The target is ribosomal RNA small subunit methyltransferase E from Streptococcus; the sequence shown may be one domain of it.

Target sequence: MQQYFIKGQVENPVIIKDKDAVKHMFNVMRLTEDDQVVLVFEDGIKHLARVTDRENHVFEVIEDLADNVEMPVSVTIASGFPKGDKLELVTQKATELGAQAIWAFPADWSVVKWDGKKLAKKEDKLAKIALGAAEQSKRNRVPEVRLFEKKGGISIRIS

Starting binder, an 89-residue minibinder: EEEIVFVFVVRYSKGDDKDKKDELYLFVEEFFEFFGDDGTKEQVLEIFEFAFELFGDDDDDDDDDEEIEARFYLFDNGEIIIFFELDDR

Predicted complex (target, then binder):
Amino acid sequence: MQQYFIKGQVENPVIIKDKDAVKHMFNVMRLTEDDQVVLVFEDGIKHLARVTDRENHVFEVIEDLADNVEMPVSVTIASGFPKGDKLELVTQKATELGAQAIWAFPADWSVVKWDGKKLAKKEDKLAKIALGAAEQSKRNRVPEVRLFEKKGGISIRIS
Amino acid sequence: EEEIVFVFVVRYSKGDDKDKKDELYLFVEEFFEFFGDDGTKEQVLEIFEFAFELFGDDDDDDDDDEEIEARFYLFDNGEIIIFFELDDR
């Protein structure tokens, strides 16, 4: 059964406005009326929902599922920017394994400089990877992905 | 504010030995014996092993002496932060 993370608080009926979710639901999975999915809102609860209006993307929430797969321990992976595209792999696998956050920062001696606009674009791409991995792993939460311009941005936690 | 309860530091190289992994396993065992969360231990260990192996397996062949530093910070609220940083020696 497909799972989707939906921004906002749970409502009933639910109208799905997220274009990526709509495309996956109705163009890729080809859902029709009475087909079921799991919707997870910002409450972290898995809501079993049924399509009631395919054209207007309307769902009825029919049941709250009790399963919570989140660890009681919060694990953050923070890494110097690895070479190549390893950060995408780290994001995907850390999400599958249950990490709550993935952070990355430039090494003190790194020659690679990232401006804020380029960093935000890369962060958005990694956030989408985390979202997809969390949906496939049936998580109750999508981990935070955060890229820092400077290592010092992290030191607030480790001072 | 949260406070640091434990800090564990390990340095290892690409393809590095079982002794460094055994130190990590001992740290994880000691941590969960202290905090008593048997259901989470294996999941946390999987994250640690994955990160340990991934950052130790660098595709760049022009620097065979690269060393990874992993710093594990445990906070009194149950939060764990793991830093991986390449230490080019």

Every structure and binding outcome described here was computed by a structure prediction model, not measured in a lab.

The first step made a single mutation, Gln43Arg, on the binder's second helix. Gln43 had packed against the target's Met71 while its side chain hydrogen-bonded to the backbone of Leu97. If Gln43Arg were tested, it should come out far ahead of the running best, so it was carried forward. In the model, Arg43 still packed on Met71, but its side chain now hydrogen-bonded to the backbone of Val69. A likely reason is that arginine's longer, charged side chain is well suited to reaching exposed backbone.

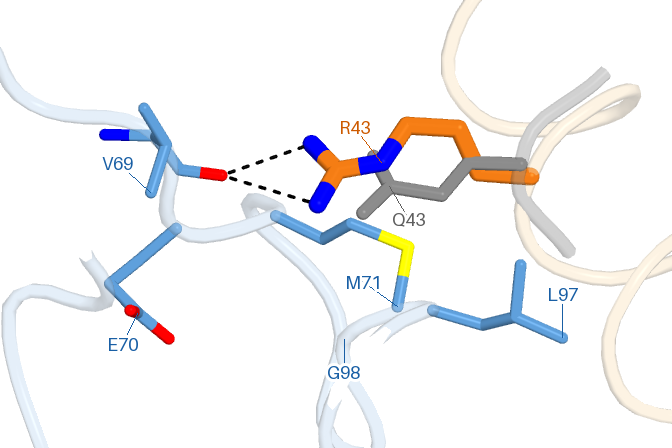
Close-up of Gln43Arg, with the old side chain in gray, the new one in orange and target residues in blue, including Val69, Met71 and Leu97. The close-ups each come from a single predicted structure, whose polar contacts are dashed; the text counts only contacts that most of the models share.

The next step combined Ile4Leu, Val44Leu, Glu85Asp and Asp87Val. On the binder, Ile4 made only marginal contact with the target's Arg157, and Asp87 with Trp109. Val44, on the second helix, packed on Val75, and Glu85, on the third strand, formed a salt bridge with Lys151. Predicted standing of the set against the running best: far behind it, so none was kept. The contacts don't explain the size of the drop. Asp85 kept its salt bridge and Leu44 touched more of the target, though the backbone hydrogen bond from the binder's Leu54 to Lys86 was lost.

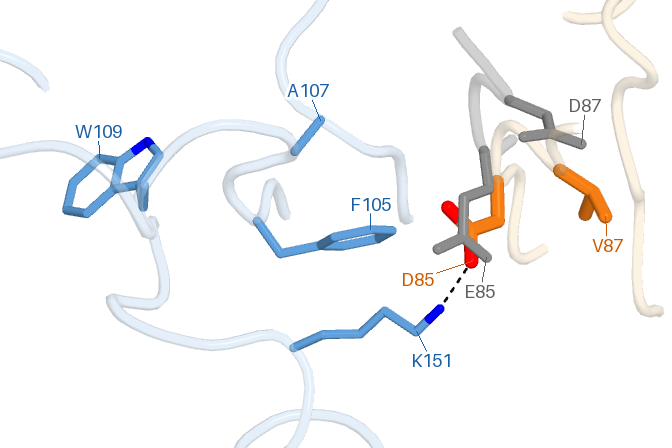
Close-up of Glu85Asp and Asp87Val, with target residues Phe105, Ala107, Trp109 and Lys151.

Then came Arg43Val, Leu54Arg, Glu79Tyr and Phe83Thr. Arg43 held Val69 and Met71 as before; Leu54, further along the helix, packed on Lys86, Leu89 and Val90; Glu79 formed a salt bridge with Arg157; and Phe83 packed on Ala78, Phe105, Ile154 and Ile158. The predicted verdict on the set was strongly reduced binding, and the running best stood. The binder adopted a different pose in which none of the four new residues held a steady contact. Trading two greasy side chains for a charged one and a small polar one probably weakened the hydrophobic contact, though the set can't show which mutation mattered most.

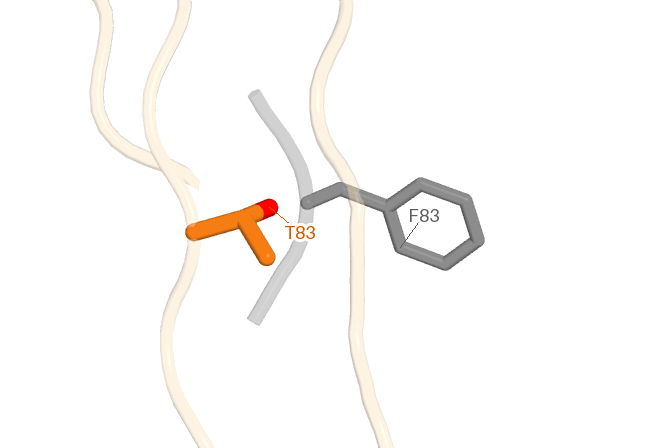
Close-up of Phe83Thr, with the old binder laid onto the new pose; no target residue is close enough to be drawn.

The following step paired Ile80Gln with Phe84Tyr on the third strand. Ile80 packed on Val73 and Val75 and shared backbone hydrogen bonds with Ser74 and Thr76; Phe84 made the same kind of backbone pairing with Ala78 and Gly80. The way I see it, this pair is a large predicted loss for binding, and it was dropped. The model gave no trustworthy placement, so there are no new contacts to read. One plausible factor is that glutamine is a polar replacement where isoleucine had met two valines.

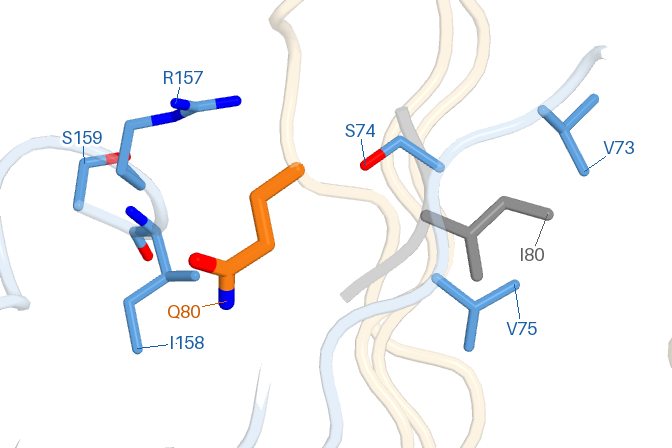
Close-up of Ile80Gln, with the variant laid onto the earlier design's pose and target residues including Val73, Ser74 and Val75.

Next were Glu2Gly, Ile47Val, Phe75Met and Glu85Leu. Glu2 formed a salt bridge with Arg157, and Glu85 one with Lys151. Ile47, in the middle of the second helix, packed on Val75, Ile77 and Leu97, while Phe75 only grazed Arg157. If the binder underwent these four mutations, its complex with the target would be expected to form far less readily, so the running best was unchanged. Again the model was unsure where the binder sat. The set removed two acids that had paired with basic target residues, which may have contributed.

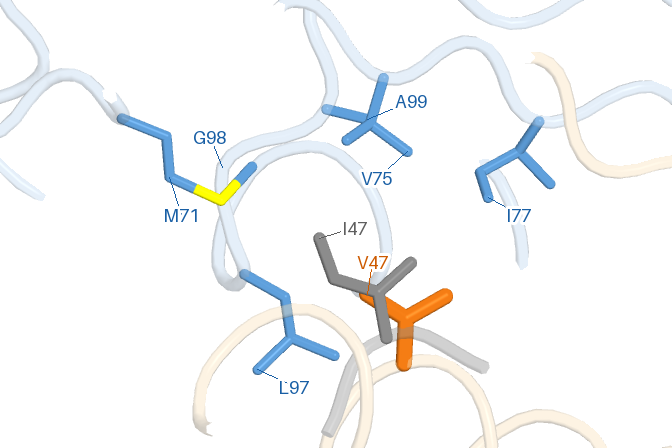
Close-up of Ile47Val, with target residues including Val75, Ile77 and Leu97.

Phe75Val and Ile80Arg were tried together. Phe75 still grazed Arg157, and Ile80 still combined packing on Val73 and Val75 with backbone pairing to Ser74 and Thr76. If this pair were tested, it should come out far behind the running best, and neither mutation was kept. No reliable pose emerged. A charged arginine is a poor match for the hydrophobic contact that Ile80 had made, which may be part of the reason.

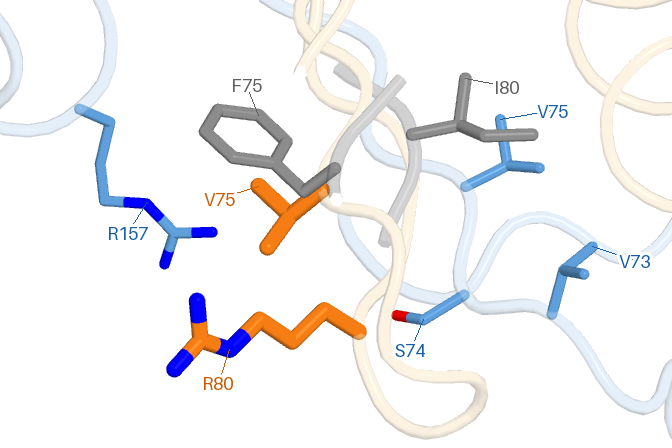
Close-up of Ile80Arg and Phe75Val, with the variant laid onto the earlier design's pose and target residues Val73, Ser74, Val75 and Arg157.

Another pair followed: Glu66Lys, in a loop, and Glu85Ile. Glu66 made slight contact with Lys83, and Glu85 held its salt bridge with Lys151. Predicted standing of the pair against the running best: behind it, by a clear but not extreme margin. It was not carried forward. The pose shifted; Ile85 packed on Ala78 and Phe105, while Lys66 found no steady partner. Losing the charge pairing with Lys151 may have outweighed the new greasy contact.

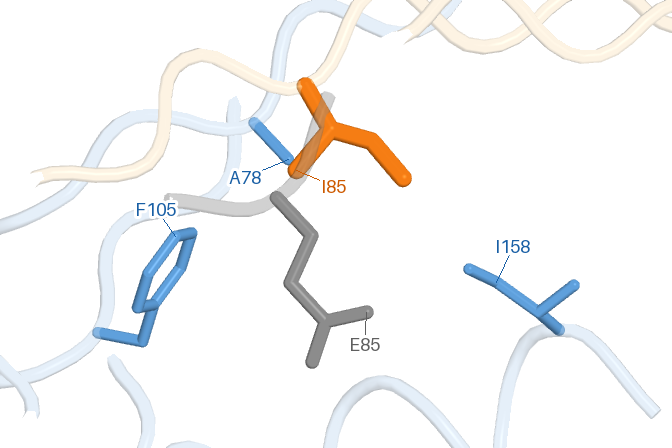
Close-up of Glu85Ile, with the old binder laid onto the new pose and target residues Ala78, Phe105 and Ile158.

The step after that made Phe50Arg, Glu66Arg, Phe83Lys and Phe84Met. Phe50, on the second helix, packed on Val90 and Lys93. Glu66 made slight contact with Lys83, Phe83 packed on Ala78, Phe105, Ile154 and Ile158, and Phe84 paired through its backbone with Ala78 and Gly80. The predicted verdict was heavily reduced binding, and the set was discarded. Met84 kept the backbone pairing, but Arg50 now sat near Lys93 and Lys83 near the target's Lys151. Repulsion between like charges is a reasonable suspect.

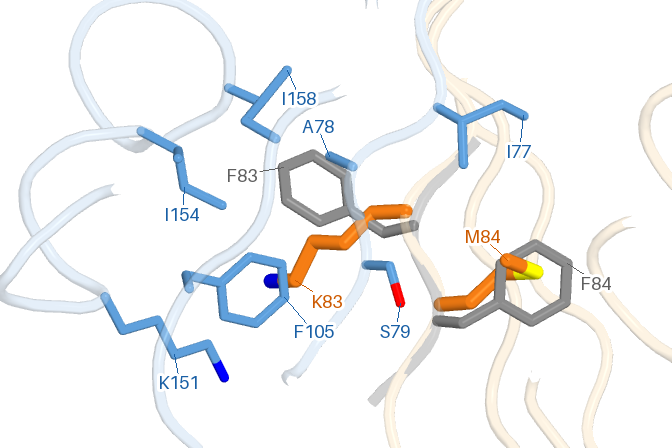
Close-up of Phe83Lys and Phe84Met, with target residues including Ala78, Phe105, Lys151 and Ile158.

Glu2Asp, Ile4Tyr, Glu46Ile and Asp63His came next. Glu2 formed its salt bridge with Arg157, which Ile4 only brushed; Glu46 packed on Leu97 from the second helix; and Asp63, in a loop, brushed Lys83. To my eye, this set is a large predicted loss for binding, and the running best stayed in place. With no dependable pose, the contacts can't say why, especially as Glu2Asp preserved the negative charge.

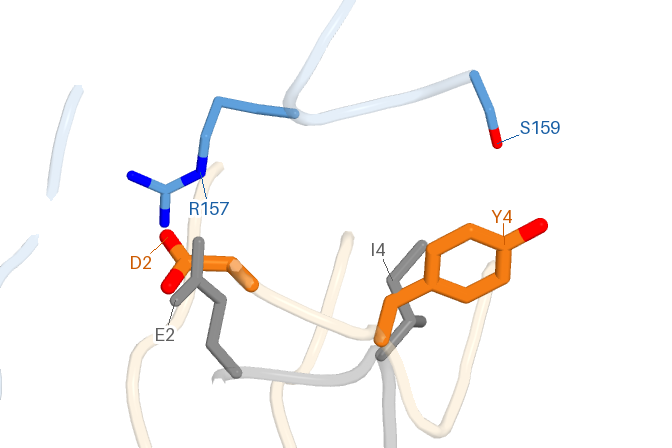
Close-up of Glu2Asp and Ile4Tyr, with the variant laid onto the earlier design's pose and target residues Arg157 and Ser159.

A single mutation, Ile47Leu, was then tried. Ile47 packed on Val75, Ile77 and Leu97. If the binder underwent Ile47Leu, its complex would be expected to form far less readily, so isoleucine stayed. Yet Leu47 kept all three contacts and added Ala94 and Ala99. The contacts at this position therefore don't explain the drop, although Leu54's backbone hydrogen bond to Lys86 was lost.

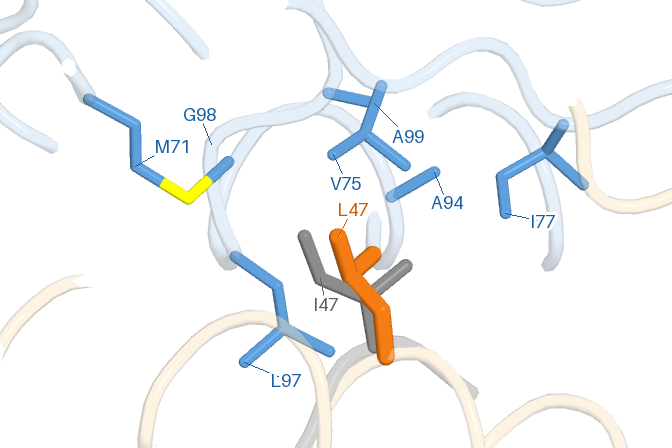
Close-up of Ile47Leu, with target residues including Val75, Ile77, Ala94 and Leu97.

Phe83Leu and Leu86Phe were made together on the third strand. Phe83 packed on Ala78, Phe105, Ile154 and Ile158, whereas Leu86 made only passing contact with Trp109. If this pair were tested, it should come out ahead of the running best, and both mutations were carried forward. Leu83 kept Ala78 and Phe105 but let go of the two isoleucines, while Phe86 packed on Ser79, Gly80, Phe81 and Pro82. The larger aromatic side chain at 86 probably helped by covering more of the target, though the pair was never separated.

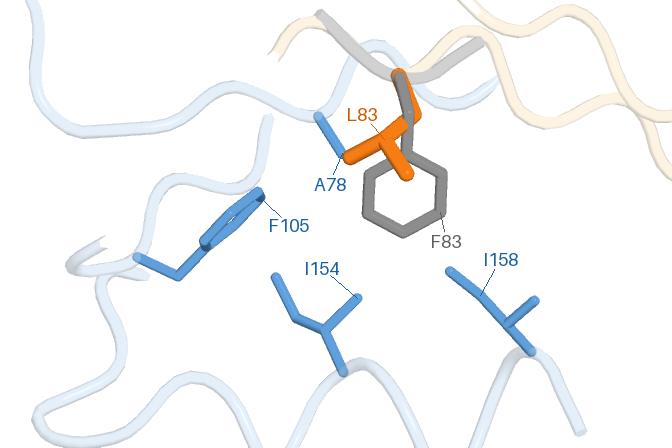
Close-up of Phe83Leu, with target residues Ala78, Phe105, Ile154 and Ile158.

From that new running best, the next set was Asp38Met, Phe55Glu, Leu83Ile and Phe86Tyr. Asp38 lightly touched Pro72; Phe55, on the second helix, packed on Ser79, Pro82, Lys86 and Val90; and Leu83 and Phe86 had the contacts just described. Predicted standing of the set: far behind the running best, so all four were dropped. Ile83 kept Leu83's contacts, but Glu55 only skimmed Lys86 and Tyr86 kept only Pro82. Replacing a greasy ring at 55 with an acid likely cost hydrophobic packing.

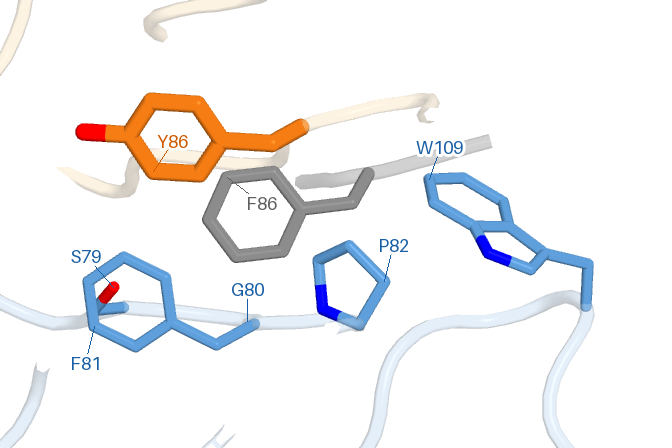
Close-up of Phe86Tyr, with target residues including Ser79, Gly80, Phe81 and Pro82.

Ile47Leu returned in this newer background, alongside Glu66Ile. Ile47 now packed on Val75, Ile77, Leu97 and Ala99, and Glu66 had no steady contact. The predicted verdict was essentially unchanged binding, and the pair was not adopted. Leu47 exchanged Ile77 for Ala94, and Ile66 still touched nothing steadily. Both residues at 47 are greasy and similar in size, which fits a near-tie here but leaves the earlier large drop unexplained.

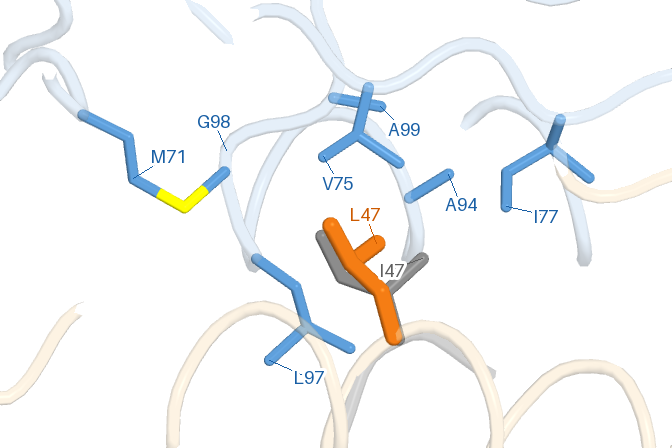
Close-up of Ile47Leu in the newer background, with target residues including Val75, Ile77, Ala94 and Leu97.

The next set was Gly36Phe, Ala51Val, Leu54Ile and Tyr73Phe. Gly36, in a loop, and Ala51, on the second helix, had no steady contacts. Leu54 packed on Lys86, Leu89 and Val90 and hydrogen-bonded to Lys86 through its backbone, while Tyr73, on the second strand, packed on Ile158. I read this set as a predicted gain for binding, and all four mutations were carried forward. Phe36 packed on Val73, Val51 reached Ile77 and Val90, Ile54 added Lys93 but lost the backbone bond, and Phe73 kept Ile158. The added hydrophobic surface at 36 and 51 is a likely contributor, but the set gives no separate credit.

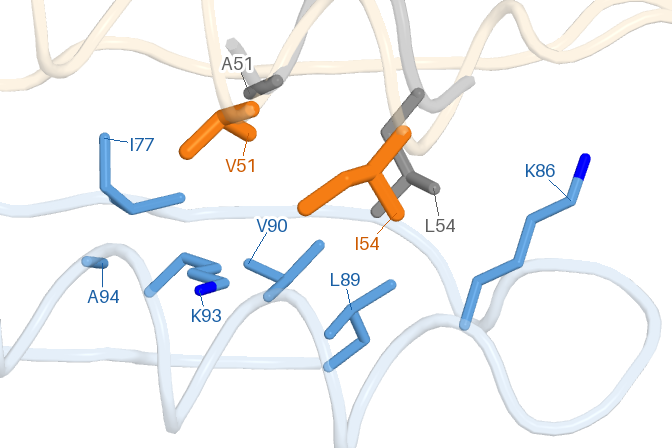
Close-up of Leu54Ile and Ala51Val, with target residues including Ile77, Lys86, Val90 and Lys93.

Asp58Ser was tried alone. Asp58, in the loop after the second helix, had no steady contact in the running best. If the binder underwent Asp58Ser, its complex would be expected to form about as readily, and the mutation was not adopted. Ser58 touched nothing steadily either, which probably explains the small effect.

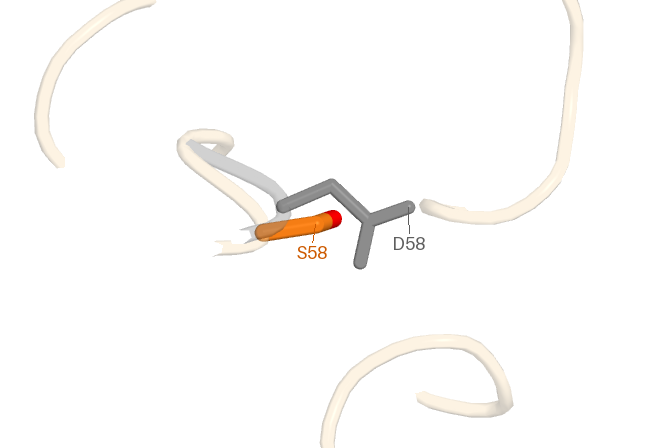
Close-up of Asp58Ser; no target residue is close enough to be drawn.

The last step combined Phe50Thr, Ile82Met, Phe84Lys and Asp88Glu. Phe50 packed on Leu97. Ile82 packed on Ile77 and paired through its backbone with Thr76 and Ala78; Phe84 packed on Ile77 and Ser79 and paired with Ala78 and Gly80; and Asp88 formed a salt bridge with Lys83. If this set were tested, it should come out far behind the running best, so it was rejected. The pose shifted, and the new residues at 82, 84 and 88 lost steady contact. Placing a charged lysine where Phe84 had met Ile77 is one likely problem.

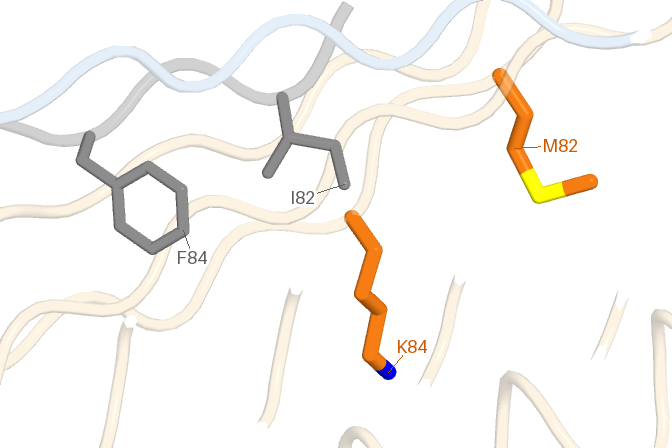
Close-up of Phe84Lys and Ile82Met, with the old binder laid onto the new pose; no target residue is close enough to be drawn.

The overall best was therefore the design carrying Gln43Arg, Phe83Leu, Leu86Phe, Gly36Phe, Ala51Val, Leu54Ile and Tyr73Phe, predicted to be far better than the start.

Final binder: EEEIVFVFVVRYSKGDDKDKKDELYLFVEEFFEFFFDDGTKERVLEIFEFVFEIFGDDDDDDDDDEEIEARFFLFDNGEIIILFEFDDR

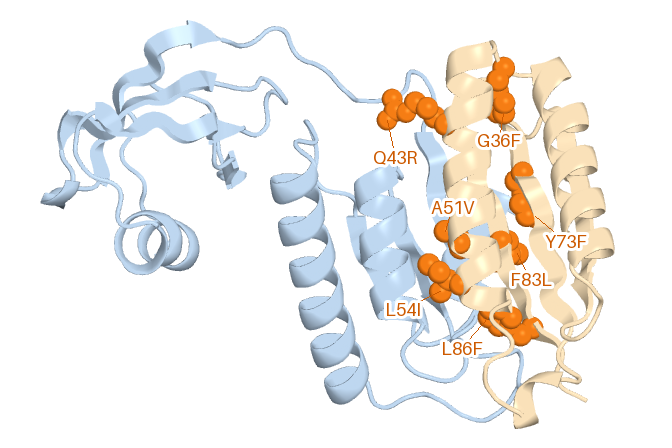
The whole final complex, with the target in pale blue, the binder in pale orange and the side chains that differ from the start as orange spheres.

For this target, the predictions favor a binder that lays a greasy helix and a pairing strand across the surface. The clearest single lesson is arginine at 43, where it can reach the backbone of Val69. Along the same helix, positions 47, 50, 51, 54 and 55 carry hydrophobic side chains facing target residues such as Val75, Ile77, Val90 and Leu97. Sets that put charge at 50, 54 or 55 all fell far behind, though always with other changes. At 47, isoleucine is the safer choice, but leucine's cost depended on the background.

On the third strand, residues 80, 82 and 84 pair with the target's backbone from Ser74 to Gly80, and the final design keeps them hydrophobic. Polar or charged replacements at 80 and 84 appeared only in losing sets. Leucine at 83 and phenylalanine at 86 arrived together in a winning pair, so their shares are unknown. Acids suit the neighborhood of the target's lysines: Glu85 meets Lys151, while Asp63 and Asp88 meet Lys83. Replacing Glu85 never helped, even with aspartate, though never in isolation. What to avoid, on this evidence, is added positive charge near Lys93 or Lys151, and polar side chains where the target offers a greasy surface.